Our target was a protein of the C-GCAxxG-C-C family from Oscillospiraceae. The site was a highly charged surface of helices and adjoining loops, with acidic and basic side chains close together.

The target sequence: MLEKRCVDYFGQDHNCSMSTFHGGCDEWGVSPCDQTMCVMRGYGGGFGCGNVCGALTGAIAALAAYYIRDPQQRSEAFSQAAAGVVADFKQAFGSEMCADIAPRYKSQGRRCDEVVALTARLMEKYKK

We began with this 70-residue minibinder: GLPPYSPEEKARVLAAFGRGLDAARRAGMSYHDARRAVYEAMSDEDFDVLIANRDERDEVFDRFYPAERQ

Predicted starting complex, target first:
Amino acid sequence: MLEKRCVDYFGQDHNCSMSTFHGGCDEWGVSPCDQTMCVMRGYGGGFGCGNVCGALTGAIAALAAYYIRDPQQRSEAFSQAAAGVVADFKQAFGSEMCADIAPRYKSQGRRCDEVVALTARLMEKYKK
Amino acid sequence: GLPPYSPEEKARVLAAFGRGLDAARRAGMSYHDARRAVYEAMSDEDFDVLIANRDERDEVFDRFYPAERQ
Repeated sequence: MLEKRCVDYFGQDHNCSMSTFHGGCDEWGVSPCDQTMCVMRGYGGGFGCGNVCGALTGAIAALAAYYIRDPQQRSEAFSQAAAGVVADFKQAFGSEMCADIAPRYKSQGRRCDEVVALTARLMEKYKK
Repeated sequence: GLPPYSPEEKARVLAAFGRGLDAARRAGMSYHDARRAVYEAMSDEDFDVLIANRDERDEVFDRFYPAERQ
């Protein structure tokens, strides 16, 4: 199950962005290279400054990796899936911003595992 | 409001998780294989309880795979 893959990565040496990206890639048969994983690390913690949630950016990147197999290719399917994930994410959490979301989940020894899990469900819901 | 699970439900889920890890360890599974196998065997409802309790989950991992946890 996709959410279990993503949470499993998040429980190890992956930040939230790497976790949703790598879990999605594994589930959908995409093999990211090490350089791509380095890029995804840069998106964690809302770029390290509480901006757009890493779980969300990793999810969008995984959808892109699934739908867009040629850098010159446009994909309406990707655009529709990404818009759906972003809209549902914002409705579920009230914001796309790590600084708004993280304080609700990282208190009292909790981490953003629940955010990663819900985002994984959204990726699966909207991937066709 | 009330939490989505009781303290008794949390204790039950953590105990079941620990039993699954112990069985995986006794079967000779690696830490990474054991993590995936136990997560996949959990119901969605139990998994939701487990992920809300990161620190306790990590303590259970440390109990059965101490050399792999730092």

Every structure here, and every gain or loss in binding, was a computational prediction that no measurement confirmed. A script chose one swap at a time and applied it to the template, meaning the best design so far, against which the result was then judged.

## Design 1: E40I

In the starting template, Glu40 on the binder's second helix hydrogen-bonded to the backbone of target Met1. The predicted effect of E40I was strongly negative. The binder could no longer be placed reliably, perhaps because isoleucine has no polar side-chain group to hold the target's amino terminus.

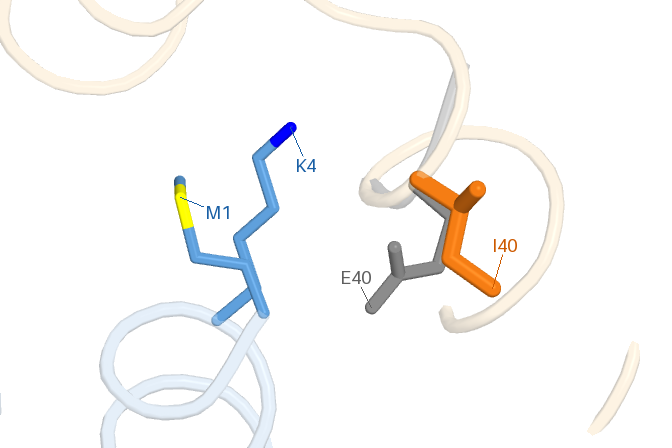
E40I beside target Met1 and Lys4, with the old side chain in gray, the new one in orange and target residues in blue. Each close-up shows one of several predicted models, with close polar atoms joined by dashes; a bond that most other predictions lack is treated as absent in the text.

## Design 2: R35Q

On the same helix, R35Q replaced an arginine that formed a salt bridge with target Asp8, hydrogen-bonded to its backbone and rested against target Gln12. This had a large negative predicted effect, and no dependable complex emerged. Glutamine is shorter and uncharged, so the site probably needed arginine's reach, its charge or both.

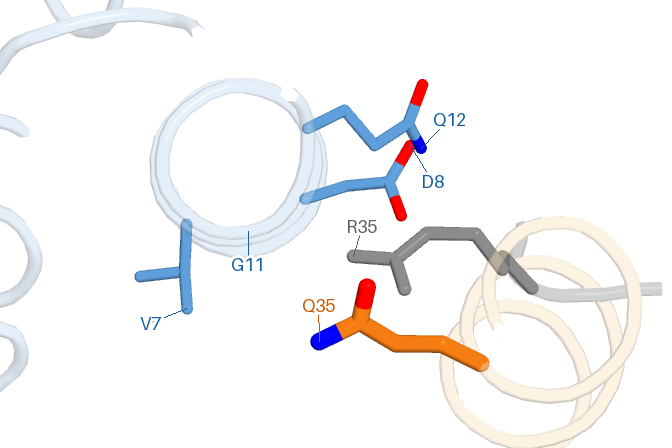
R35Q with target Val7, Asp8, Gly11 and Gln12.

## Design 3: D44N

Asp44, on the binder's third helix, lay against target Met1, and D44N turned its acid into an amide. The prediction was sharply negative. Asn44 only grazed target Met1 and Lys4, and binder Asp55 lost contact with target Gly109. A negative charge may have been useful so near the target's lysine.

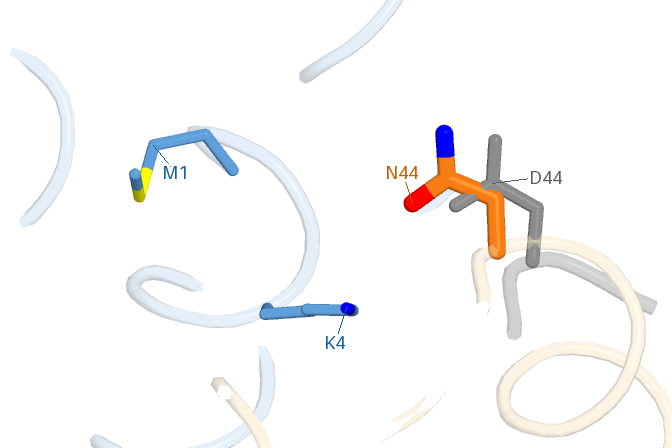
D44N near target Met1 and Lys4.

## Design 4: D44E

D44E lengthened that same side chain beside target Met1 by one carbon. The predicted effect was neutral, and the template stayed. Glu44 had no lasting partner, while binder Leu2 and Ala52 both met target Glu114. Taken with the asparagine result, this suggested that charge mattered more here than touching Met1.

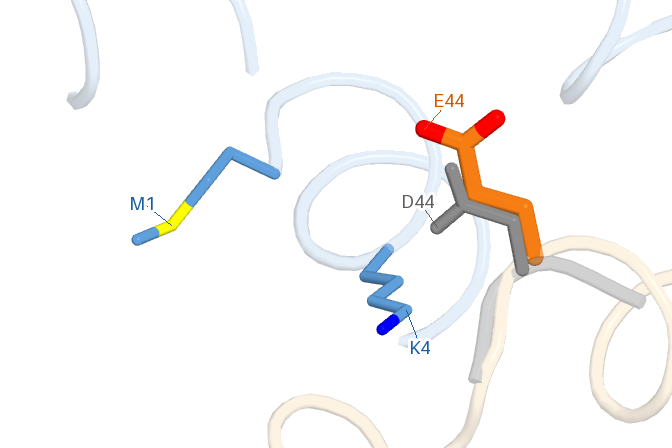
D44E near target Met1 and Lys4.

## Design 5: D55N

On the binder's fourth helix, D55N changed an aspartate that sat against target Gly109. The predicted effect was negative by a wide margin. Asn55 hardly reached the glycine, and binder Glu40 still touched target Met1 but lost its hydrogen bond. The acid may have complemented the neighboring target Arg110 and Arg111, although it had formed no salt bridge with either.

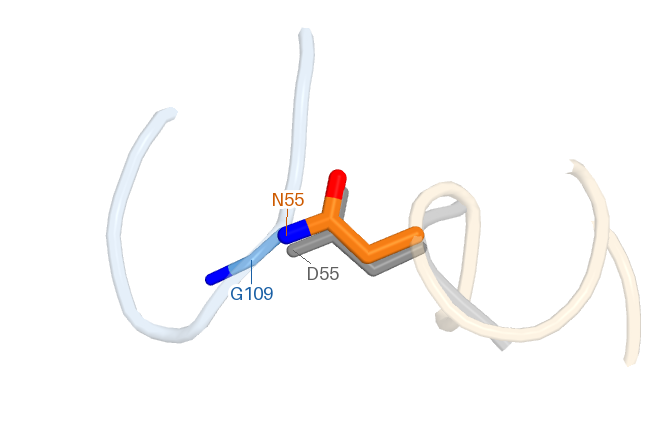
D55N beside target Gly109.

## Design 6: E40Q

E40Q put an amide in place of the binder glutamate that bonded to the backbone of target Met1. The computed effect was strongly negative, with no trustworthy arrangement of the two proteins. Glutamine keeps the size and can still hydrogen-bond, so the likely problem, shared with isoleucine, was the missing charge.

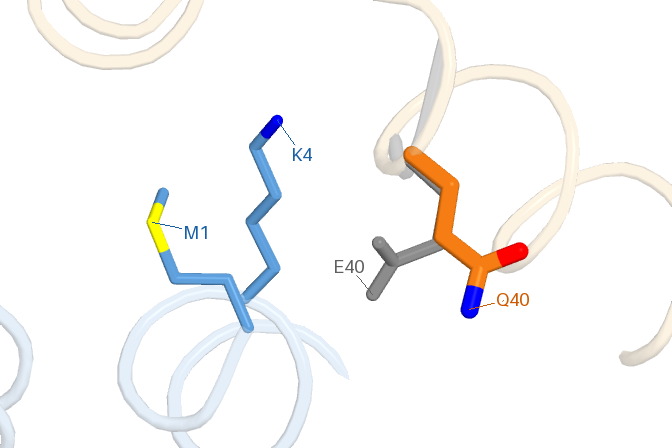
E40Q with target Met1 and Lys4.

## Design 7: P4V

Pro4, in the binder's opening loop, had no consistent contact with the target. With P4V, the predicted effect was positive, and this design became the template.

Val4 found no regular partner either, but its neighbors did. Binder Leu2 settled against target Tyr105 and Arg110, and the backbone of binder Pro3 hydrogen-bonded to that arginine. Proline restricts the backbone, so removing it plausibly let the loop lie along the target.

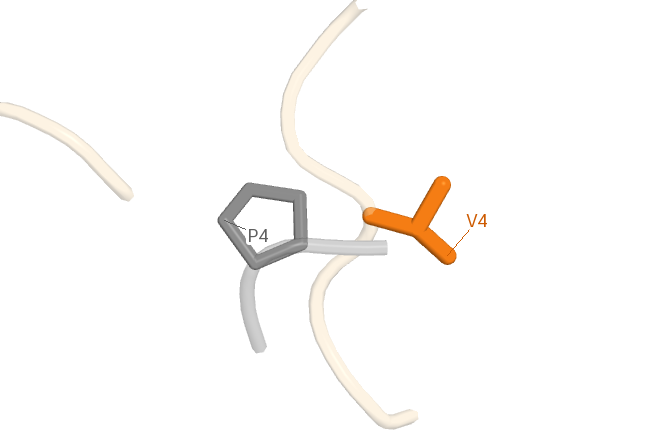
P4V, with no target residue near enough to be drawn.

## Design 8: F47V

F47V shrank a phenylalanine on the binder's third helix that nestled against target Glu3, Lys4 and Val7. The predicted effect was heavily negative, and the binder's position became uncertain. Valine was probably too short to cover the target's valine and the hydrocarbon stems of its charged neighbors, and it also suits helices less well.

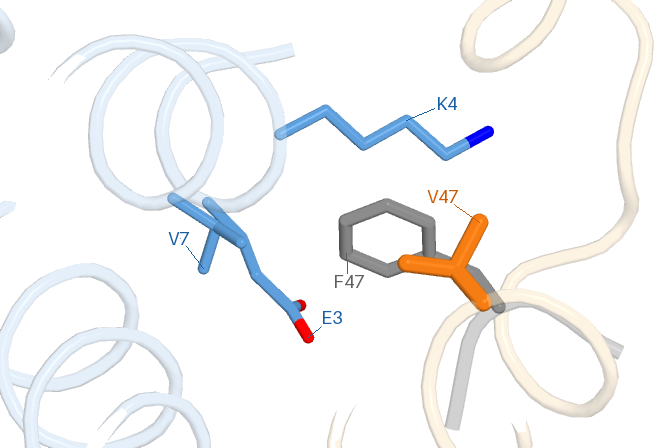
F47V with target Glu3, Lys4 and Val7.

## Design 9: P3S

Next came P3S, at the binder proline whose backbone bonded to target Arg110. Its predicted effect was strongly negative. Serine kept the same hydrogen bond, so the contacts did not explain the result. A small polar residue may have left the loop less settled.

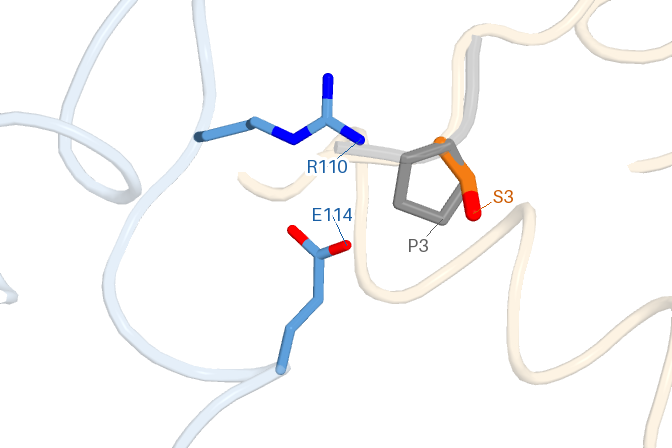
P3S near target Arg110 and Glu114.

## Design 10: N53M

Asn53, in the loop between the binder's third and fourth helices, only brushed target Gly109. N53M had a positive predicted effect and was carried forward, giving a P4V/N53M template. Met53 made no persistent contact with the target, so the interface offered no clear reason. An influence on the binder's own loop was one possibility.

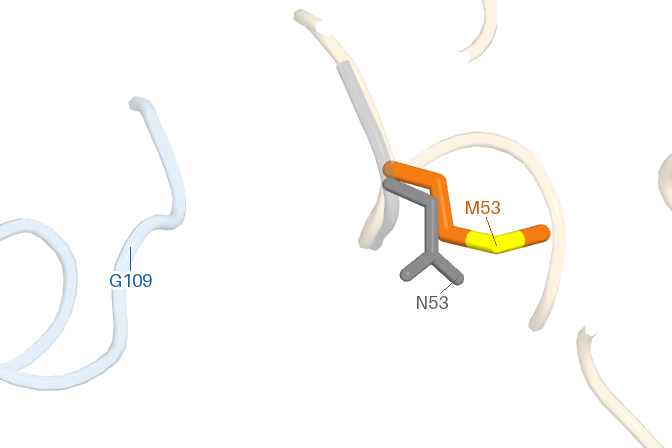
N53M beside target Gly109.

## Design 11: L2S

In this template, binder Leu2 leaned on target Tyr105, Gln108 and Arg110. For L2S, the prediction was negative. Serine retained only the contact with the tyrosine, which suggested that leucine's larger nonpolar surface was needed to span the patch.

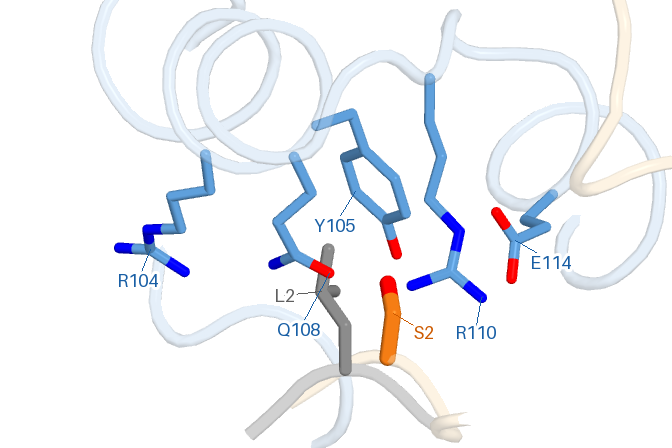
L2S with target Arg104, Tyr105, Gln108, Arg110 and Glu114.

## Design 12: R54D

R54D reversed a charge on the binder's fourth helix. Arg54 had hydrogen-bonded to the backbone of target Phe10, lain against target Arg111 and Asp113, and formed a salt bridge with the latter. The predicted effect was negative.

Asp54 touched target Arg110 and Arg111, making a salt bridge with Arg111 and a hydrogen bond to its backbone. Binder Asp58 also paired with that arginine, and binder His32 pressed against target Gln12. However, Asp54 now sat near the acidic target Asp113, and binder Arg57 near the basic target Arg111. These repulsions and the lost bonds apparently outweighed the new pairs.

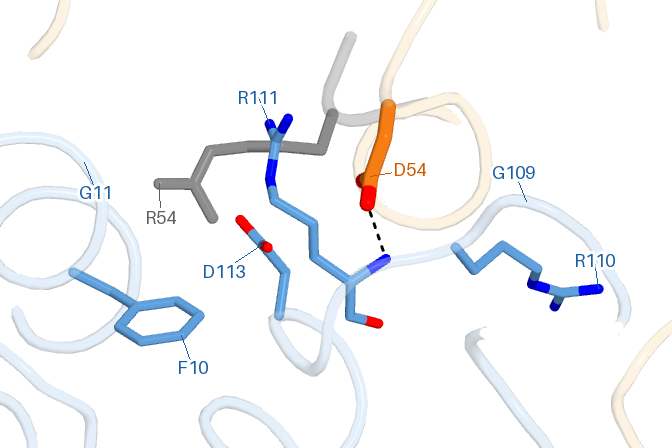
R54D among target Phe10, Arg110, Arg111 and Asp113.

## Design 13: R35F

R35F put an aromatic ring where the binder's arginine had engaged target Asp8 and Gln12. A large negative effect was predicted. The binder docked differently, with Phe35 against target Glu114. Like glutamine, phenylalanine could not pair with the charge of Asp8, which pointed to that salt bridge as an anchor.

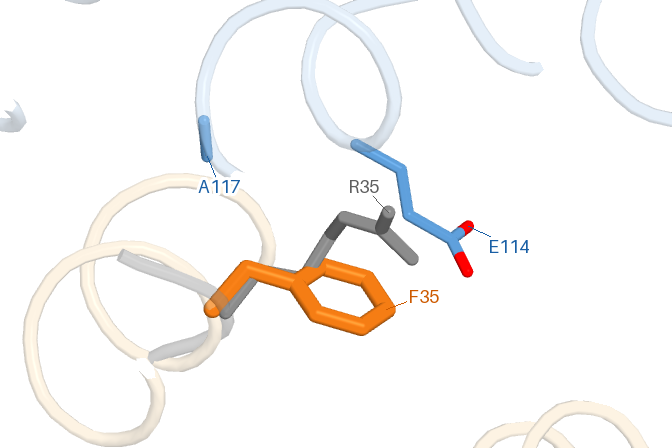
R35F with target Glu114 and Ala117.

## Design 14: I51Y

Ile51, on the binder's third helix, rested on target Asp113 and Glu114 before the I51Y swap. The computed effect was sharply negative, and no convincing placement was found. Tyrosine's long, rigid side chain may have been too bulky for the space between the proteins.

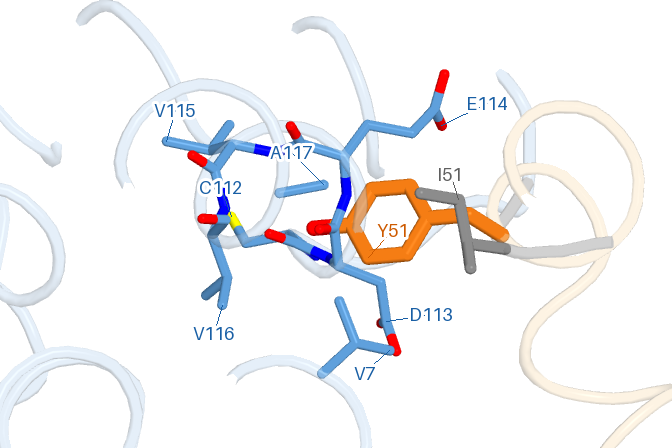
I51Y with target Val7 and the stretch from Cys112 to Ala117.

## Design 15: F47L

With F47L, leucine replaced the binder ring that covered target Glu3, Lys4 and Val7. The prediction came out strongly negative. The binder adopted another orientation, in which Leu47 met target Arg121. Leucine is both hydrophobic and comfortable in helices, so the two swaps here together implied a need for phenylalanine's size or flat shape.

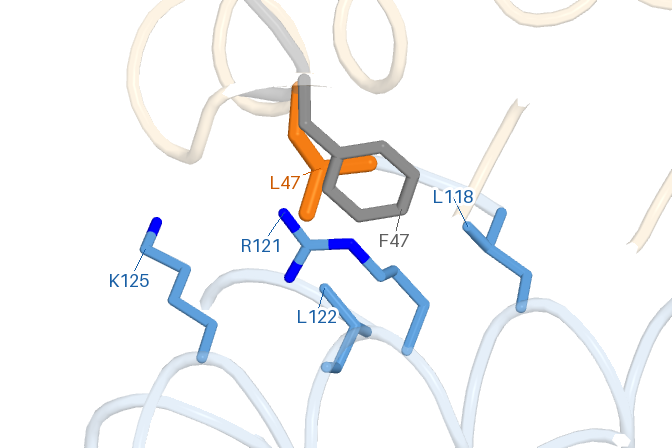
F47L with target Leu118, Arg121, Leu122 and Lys125.

## Design 16: P3M

P3M placed methionine at the binder position whose backbone bonded to target Arg110. The predicted effect was essentially neutral, and the template kept its proline. The hydrogen bond survived, as it had with serine, so it could not account for their different outcomes. Perhaps the nonpolar character shared by proline and methionine mattered.

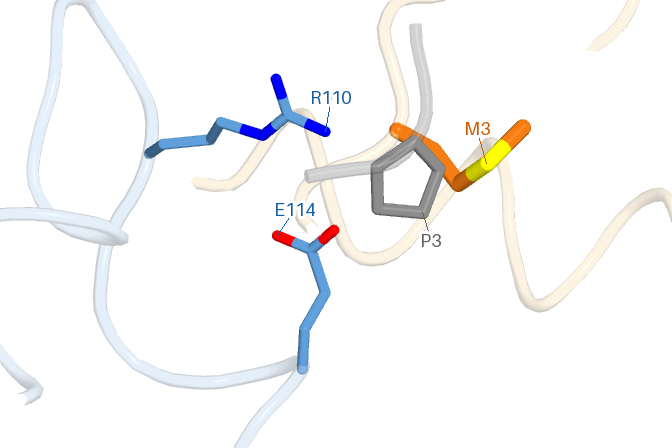
P3M near target Arg110 and Glu114.

## Design 17: A52E

Ala52, on the binder's third helix, made only glancing contact with target Arg110 and Glu114. The predicted effect of A52E was strongly negative. Glu52 formed a salt bridge with the arginine but also approached the like-charged glutamate. Binder Ile51 traded target Asp113 for Val7, and binder Arg36 came against target Arg5. Repulsion and the shifted packing probably cost more than the salt bridge supplied.

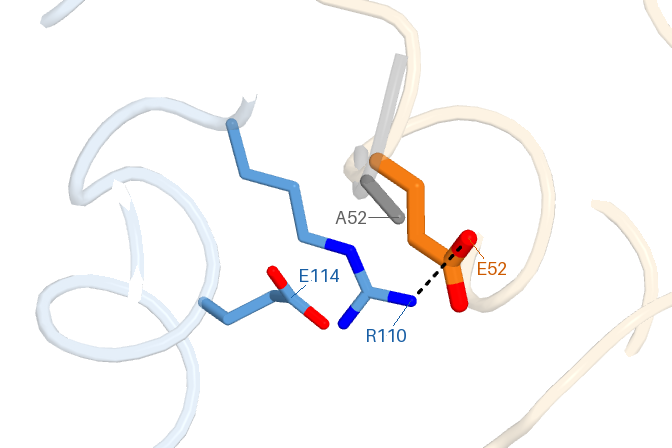
A52E with target Arg110 and Glu114.

## Design 18: Y39E

Y39E replaced a tyrosine on the binder's second helix that lay against target Asp8 and hydrogen-bonded through its own backbone to target Lys4. The predicted effect was negative and large, leaving no well-defined complex. Glutamate removed a broad ring and presumably brought a repelling charge up to Asp8.

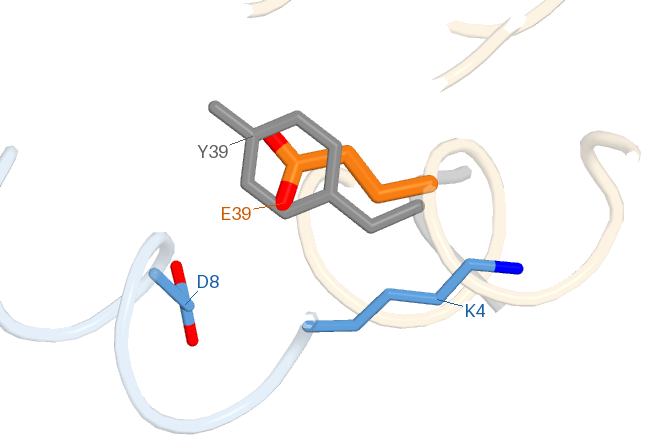
Y39E with target Lys4 and Asp8.

## What the predictions favored

The best design overall was P4V/N53M: GLPVYSPEEKARVLAAFGRGLDAARRAGMSYHDARRAVYEAMSDEDFDVLIAMRDERDEVFDRFYPAERQ

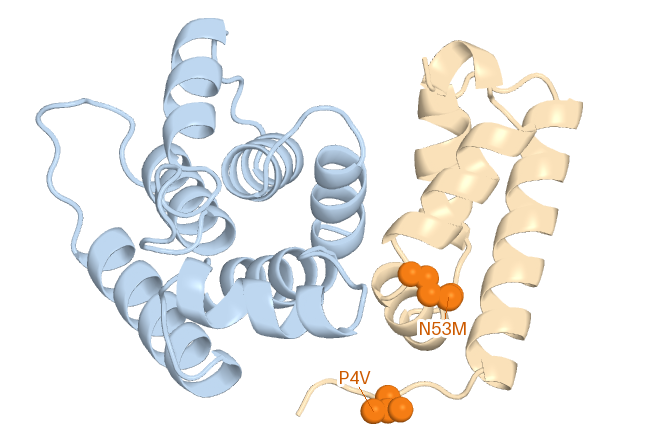
The whole final complex, with the target in pale blue, the binder in pale orange and the side chains changed by P4V/N53M as orange spheres.

Relative to the start, the predicted effect was strongly positive, and the interface was modelled with confidence. Neither new side chain held a steady contact with the target, so both probably acted indirectly.

On the binder's second helix, the predictions favored arginine at position 35 and tyrosine at 39, both facing target Asp8. Near the target's amino terminus, they favored acids at binder positions 40 and 44. Either acid served at 44, where the final design's aspartate paired with target Lys4. They also preferred binder Arg54 opposite target Asp113, and an acid at 55. Binder His32, Arg36, Met42, Asp48 and Arg57 added polar contacts but were never varied.

For packing, the binder did best with phenylalanine's ring at 47, the compact isoleucine at 51 and a small alanine at 52. Its opening loop was best served by leucine at 2, proline or methionine at 3, and valine at 4.

The predictions argued against neutralizing the anchoring charges, shrinking binder Phe47, enlarging Ile51 or putting serine at positions 2 or 3. On a surface with such mixed charges, they also disfavored gaining a salt bridge at the price of bringing like charges together.